How does a small protein grip a helical surface where glycines and alanines offer little to hold, and leucines lie close to long, charged arginines? That is the problem posed by this site on a carboxymuconolactone decarboxylase family protein from Micrococcales.

The target sequence: MARIDMRKTHRLGMAAVLGLEGYSRTHLPKRLYELVKLRASHLNQCHYCINMHTTALSKDGETPERMAAVATGTLPHPLFDDRENAALILTDHLTRIDPATGISDDVWAQTARHFDETQLGNLVLGIATINVFNRVSIATRLEA

The starting 63-residue minibinder: HLSPMQRFTAATAKFIGLAESGRLTPELRAALRRTFEEIIAATEDPHNKDLVRQVRDLFFGDQ

The two are predicted to dock like this:
Amino acid sequence: MARIDMRKTHRLGMAAVLGLEGYSRTHLPKRLYELVKLRASHLNQCHYCINMHTTALSKDGETPERMAAVATGTLPHPLFDDRENAALILTDHLTRIDPATGISDDVWAQTARHFDETQLGNLVLGIATINVFNRVSIATRLEA
Amino acid sequence: HLSPMQRFTAATAKFIGLAESGRLTPELRAALRRTFEEIIAATEDPHNKDLVRQVRDLFFGDQ
């Protein structure tokens, strides 16, 4: 049983988070955003979220090999193109932020080679959004 | 023209704003519920349709 049933006790707040999810879905390519969500979920070890995003990617025809690479692969990974690797590398840095450097200029510039300013902002928001879901789920022990 | 998902974003923000300011009358609540049902009907992608349903249920659900 979850520690807090957030969707029951915090309806407006959870709806706001779902609204941000809706925004991100309309501002990022679907496949790319699902890979980002799965990667962040693995980094945070959110088992509820891993199950949900693995299922979504499978239904959209994602291969077991690419999903395994998202779960445990070293980046850049040969199964991903340059834009996918850039997005996943930013996901790593923005999910596990180094307190000494934050997001370094080098990481930012590397990402910016593959995404324009608008796309970068959308990517940052999408990564932040999945981290909100991961953290709420982990904190309340939401089960898959 | 706003897409169903753009309408979803706007309707969600409107509901929250009215609820937080104490201005969500029964008439406005009923009108917003109808808006969510229209968005659900207009949303073709099943994944997005489910997202809109989740928010509808948070705002209007009995359970």
């Amino acid at each position: 049983m979850a520690r807090i049933d957030m969707r029951k006790t915090h309806r407006l707040g959870m709806a706001a988070v779902l609204g941000l999810e809706g925004y991100s879905r309309t501002h990022l390519p679907k496949r790319l955003y699902e890979l980002v969500k799965l990667r962040a979920s693995h980094l945070n070890q959110c088992h509820y979220c891993i199950n949900m995003h693995t299922t979504a990617l499978s239904k959209d025809g994602e291969t077991p090999e690419r999903m395994a690479a998202v779960a445990t692969g070293t980046l850049p990974h040969p199964l991903f193109d340059d834009r996918e690797n850039a997005a996943l590398i930013l996901t790593d840095h923005l999910t596990r932020i180094d307190p000494a450097t934050g997001i370094s200029d080098d990481v930012w510039a590397q990402t910016a080679r593959h995404f324009d300013e608008t796309q970068l902002g959308n990517l940052v928001l999408g990564i932040a959004t999945i981290n909100v879901f991961n953290r709420v789920s982990i904190a309340t022990r939401l089960e898959a | 023209h706003l897409s169903p998902m753009q309408r979803f974003t706007a309707a969600t923000a409107k509901f929250i704003g009215l609820a937080e300011s104490g201005r969500l009358t029964p008439e406005l609540r009923a009108a917003l519920r109808r808006t969510f049902e229209e968005i659900i009907a207009a949303t073709e992608d099943p994944h997005n349709k489910d997202l809109v349903r989740q928010v509808r249920d948070l705002f209007f659900g009995d359970q």

All structures and binding effects described here are computed, not measured. Each design makes replacements in the baseline, the best binder so far.

## Leu51Gly, Gln54Glu and Gln63Arg

What do Leu51Gly and Gln54Glu in helix 3 do alongside Gln63Arg in the tail? The modelled interaction gets much weaker. Originally, Leu51 rests against target Leu18, Glu21 and Arg25, Gln54 hydrogen-bonds to target Arg7, and Gln63 grazes target Arg11; now the binder has no reliable placement. Glycine removes packing surface and loosens helices, a plausible but unisolated cause.

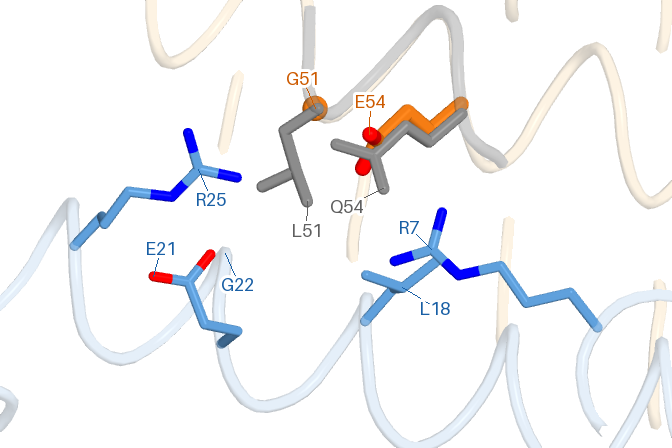
Leu51Gly and Gln54Glu near target Arg7, Leu18, Glu21 and Arg25, with old side chains gray, new ones orange and target residues blue. Only one of the repeated predictions is pictured each time, with dashes for its possible hydrogen bonds; only those that persist from model to model count as bonds in the text.

## Thr9Val

Does Thr9Val, swapping a hydroxyl for a methyl in helix 1, matter? It scores above the start and becomes the baseline. Threonine only brushes target Gly19 and Tyr23, whereas valine settles against Gly22 and Tyr23, and binder Phe8 gains contact with target Leu18. A fully nonpolar side chain probably suits this patch of backbone and aromatic ring.

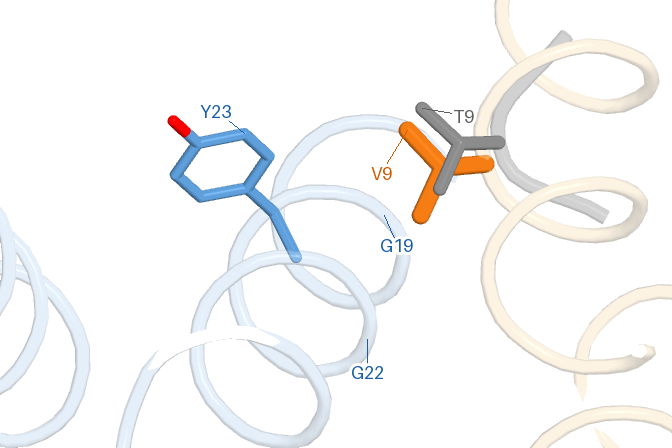
Thr9Val beside target Gly19, Gly22 and Tyr23.

## Ile16Val, His47Ser and Phe59Val

What comes of shrinking side chains with Ile16Val in helix 1 and His47Ser and Phe59Val in helix 3? The design outperforms the baseline in silico, and all three carry forward. Position 16 shifts from target Ala16 to Leu12, which binder Ala19 now also meets. Ser47 keeps histidine's backbone hydrogen bond to target Arg25 and adds side-chain bonding. Val59 gives up phenylalanine's packing against target Leu12 and Ala15, so the individual contributions are uncertain.

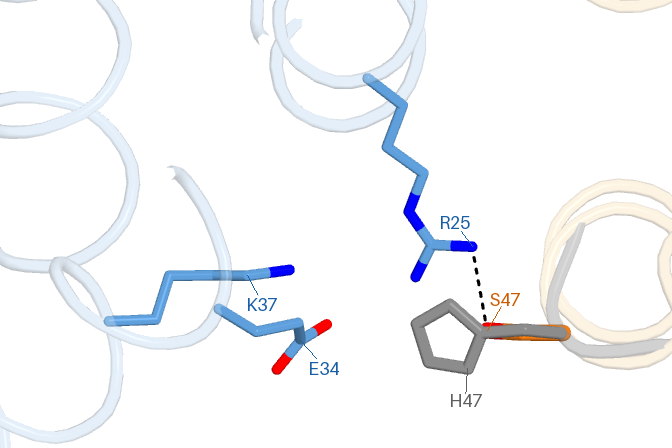
His47Ser with target Arg25, Glu34 and Lys37.

## Leu28Lys

How does adding a charge to helix 2 with Leu28Lys fare? It scores about level with the baseline and is not kept. Neither side chain holds a lasting contact with the target.

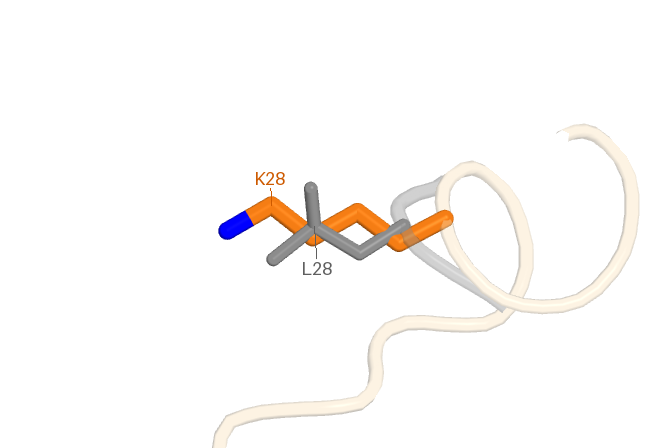
Leu28Lys, with no target residue close enough to draw.

## Phe8Val

What is the effect of Phe8Val in helix 1? It is predicted to destabilize the complex severely. The ring lies across target Leu18, Gly19 and Gly22, while valine makes no steady contact. Glycines leave room that probably takes a large side chain to fill. Other contacts rearrange too: binder Val9 moves to target Gly19, binder Gln6 meets target Tyr23 and His27, and binder Ala19 leaves target Leu12.

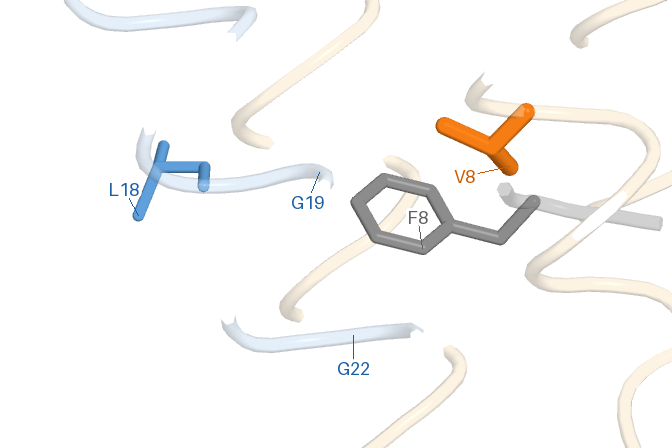
Phe8Val opposite target Leu18, Gly19 and Gly22.

## Gln6Glu and Arg29Tyr

What about Gln6Glu in helix 1 with Arg29Tyr in helix 2? The pair scores below the baseline. Position 6 skims target Thr26 either way, and position 29 stays off the interface, so the contacts do not explain the drop.

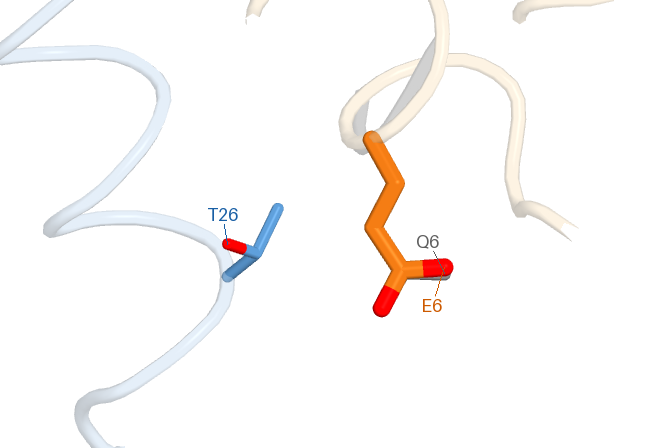
Gln6Glu next to target Thr26.

## Val16Ala

Where does trimming helix 1 further with Val16Ala lead? To a much weaker modelled interaction. Alanine loses valine's contact with target Leu12, and binder Ala19 and Glu20 lose theirs as well. Valine appears to support a small cluster around that leucine.

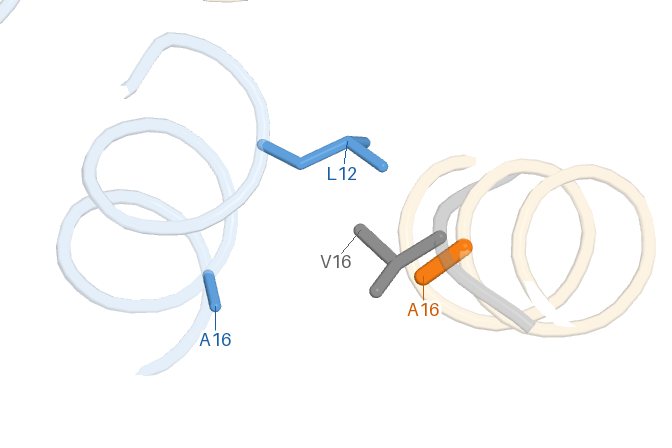
Binder Val16Ala near target Leu12 and Ala16.

## Gln6Asp and Val16Thr

How does helix 1 respond to Gln6Asp and Val16Thr? This design scores far below the baseline. Asp6 remains peripheral, near target Thr26 and His27. Thr16 still reaches target Leu12, but binder Ala19 and Glu20 no longer do, and binder Val9 loses target Gly22. A hydroxyl may suit the leucine poorly, although aspartate, unfavorable in helices, could share the blame.

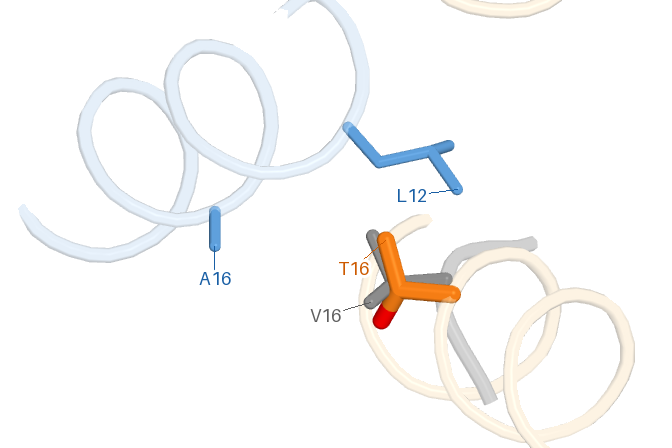
Binder Val16Thr near target Leu12 and Ala16.

## Ala19Tyr, Leu51Tyr and Gln54Thr

What happens with Ala19Tyr in helix 1 plus Leu51Tyr and Gln54Thr in helix 3? The combination underperforms badly in silico. No dependable bound arrangement emerges. In the baseline, Ala19 sits against target Leu12, Leu51 fits among target Leu18, Glu21 and Arg25, and Gln54 bonds to target Arg7. The tyrosines may be too bulky, and threonine too short.

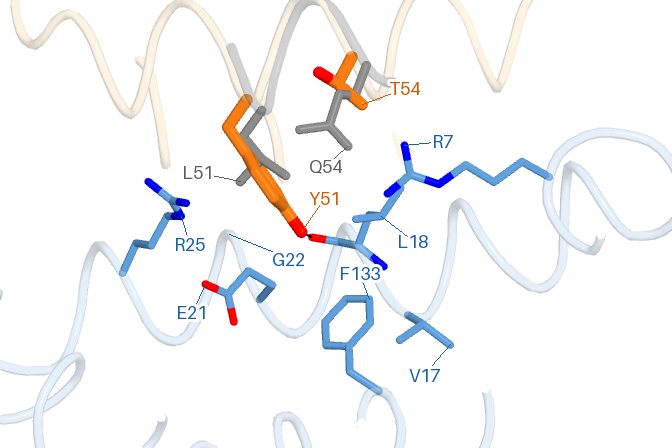
Leu51Tyr and Gln54Thr among target Arg7, Leu18, Glu21 and Arg25.

## Val9Pro, Asn48Lys and Val55Glu

How do Val9Pro in helix 1 and Asn48Lys and Val55Glu in helix 3 combine? Together they are predicted to destabilize the complex greatly. The binder's position becomes uncertain, and each replacement is suspect. Proline may distort the helix facing target Gly22 and Tyr23, lysine brings like charge to Asn48's hydrogen-bond partner, target Arg25, and glutamate puts charge where valine covers target Leu18.

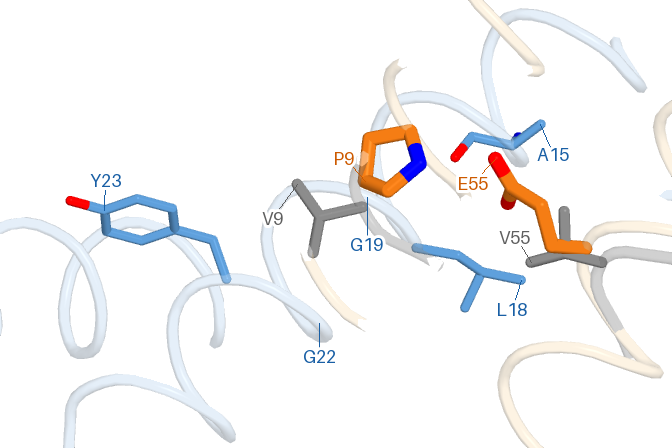
Val9Pro and Val55Glu with target Leu18, Gly22 and Tyr23.

## Thr12Phe and Phe60Gln

What if helix 1 gains a ring through Thr12Phe while helix 3 loses one through Phe60Gln? The modelled interaction gets far weaker, with no trustworthy binding geometry. Thr12 lightly touches target Ala15 and Gly19, as Phe60 does target Arg11. Crowding at position 12 or disturbed packing within the binder might be responsible; these faint contacts cannot tell us.

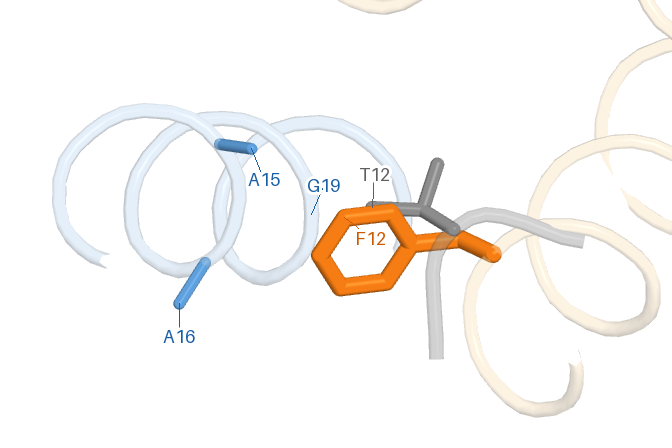
Thr12Phe facing target Ala15, Ala16 and Gly19.

## Gln6Gly, Glu20Val and Leu58Glu

Where do Gln6Gly and Glu20Val in helix 1, with Leu58Glu in helix 3, leave the design? It scores far below the baseline and cannot be placed with confidence. Gln6 is marginal and Glu20 leans on target Leu12, but Leu58 nestles among target Arg7, Arg11, Met14 and Ala15. Despite the arginines' charge, their carbon stems and the methionine may prefer a nonpolar partner, though the accompanying replacements cloud that inference.

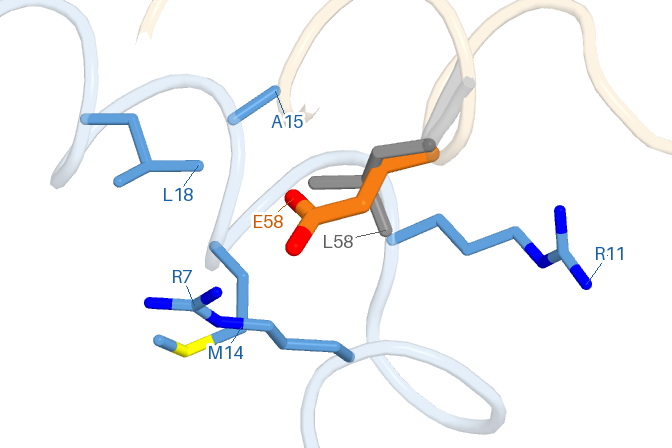
Leu58Glu amid target Arg7, Arg11, Met14 and Ala15.

## Gln54Ala

What does Gln54Ala in helix 3 do alone? The modelled interaction gets weaker. Glutamine hydrogen-bonds to target Arg7, which alanine merely brushes, suggesting that this polar link contributes.

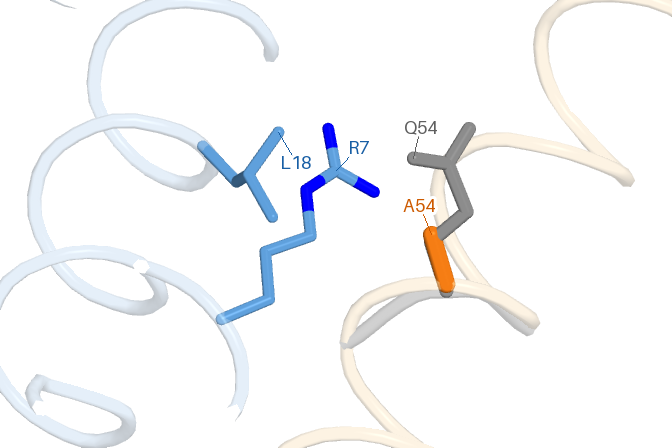
Gln54Ala beside target Arg7 and Leu18.

## Asn48Tyr, Leu51Gln and Leu58Asp

How does helix 3 take Asn48Tyr, Leu51Gln and Leu58Asp? In silico, the design underperforms by a wide margin, yielding no convincing complex. It replaces the asparagine bonded to target Arg25 and puts polar groups where leucines cover target Leu18 and Met14. Lost hydrophobic packing is a likely contributor.

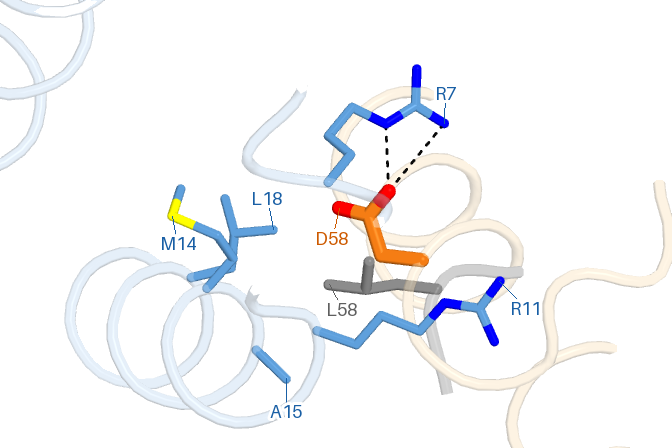
Leu58Asp amid target Arg7, Arg11, Met14 and Ala15.

## Phe60Trp

Does enlarging a ring in helix 3 with Phe60Trp change anything? It is predicted to destabilize the complex. Phenylalanine's glancing contact with target Arg11 disappears, and binder Leu58 loses target Ala15, although binder Val16 gains target Ala16. The larger ring may shift how the helices sit.

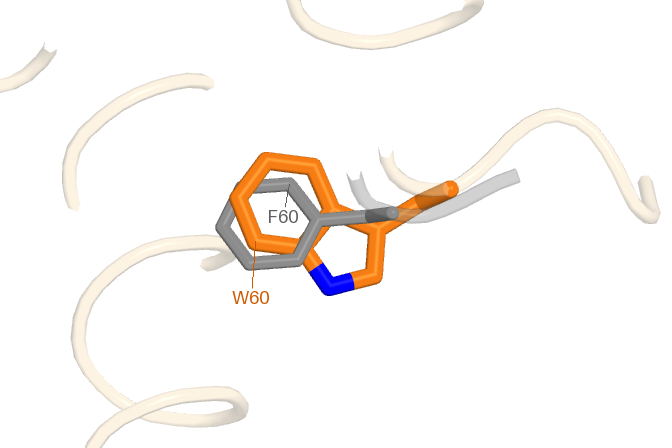
Phe60Trp, with no target residue within drawing range.

## Val16Ile and Asn48Asp

What follows from Val16Ile in helix 1 and Asn48Asp in helix 3? Predicted binding is essentially unchanged, and the baseline stays. Isoleucine contacts target Ala15 and Ala16 in place of Leu12, while aspartate turns the hydrogen bond with target Arg25 into a salt bridge. Both may be neutral, or their effects may cancel.

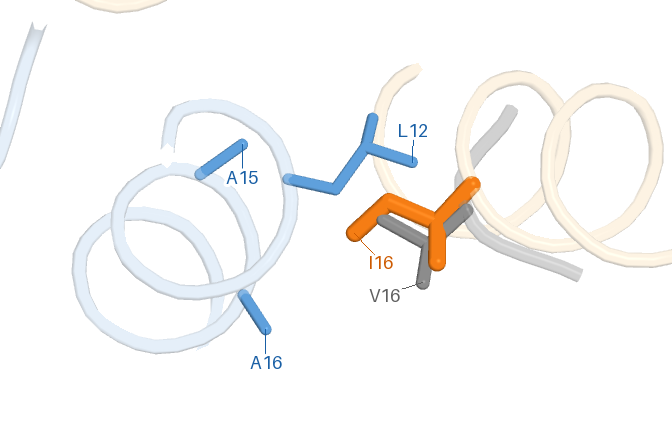
Binder Val16Ile near target Leu12, Ala15 and Ala16.

## Lys14Leu and Leu28Lys

How does Lys14Leu in helix 1 pair with Leu28Lys in helix 2? The design scores above the baseline, and both replacements are kept. Neither position steadily touches the target before or after, so contacts offer no explanation. Since Leu28Lys alone changes little, Lys14Leu seems to make the difference, at least with Lys28 present, perhaps by steadying the binder's fold.

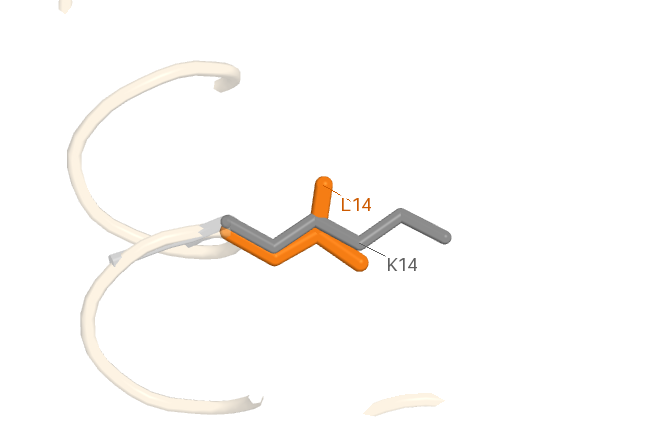
Lys14Leu, with no target residue near enough to show.

## What the predictions favor

That design is the best overall, combining Thr9Val, Lys14Leu, Ile16Val, Leu28Lys, His47Ser and Phe59Val. It scores far above the start and has a confidently predicted interface.

Its sequence: HLSPMQRFVAATALFVGLAESGRLTPEKRAALRRTFEEIIAATEDPSNKDLVRQVRDLVFGDQ

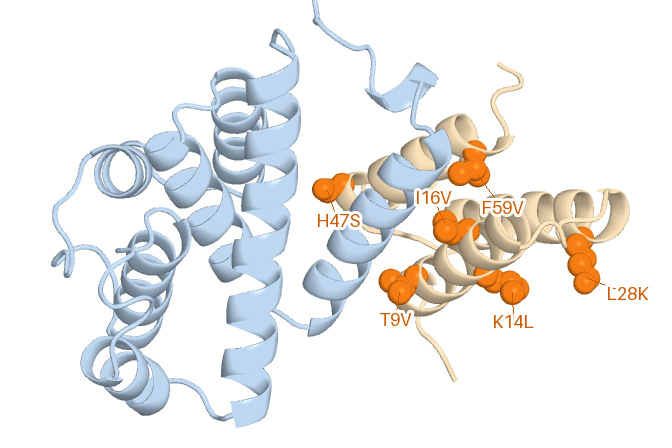
The final complex, with the target pale blue, the binder pale orange and side chains that differ from the start as orange spheres.

On binder helix 1, the predictions favor nonpolar side chains of matching size: a phenylalanine ring at 8 over target Gly19 and Gly22, valine at 9 against target Tyr23, and valine or perhaps isoleucine at 16. Binder Phe15, Ala19 and Glu20 surround target Leu12, and binder Met5 covers target Gly22 and Thr26.

On helix 3, they favor aliphatic Leu51, Val55 and Leu58 over the surface around target Leu18 and Met14, although these positions are varied only in combinations. Polar partners complete the modelled interface: Ser47 and Asn48 for target Arg25, Gln54 for target Arg7, and the loop's Asp45 for target Lys30.

The predictions argue against valine at 8, alanine at 16 or 54, and tryptophan at 60. More tentatively, they discourage bulky rings at 12, 19 and 51, proline or glycine within the contact helices, and polar or charged replacements at 51, 55 and 58, even where a target arginine seems to invite an acid.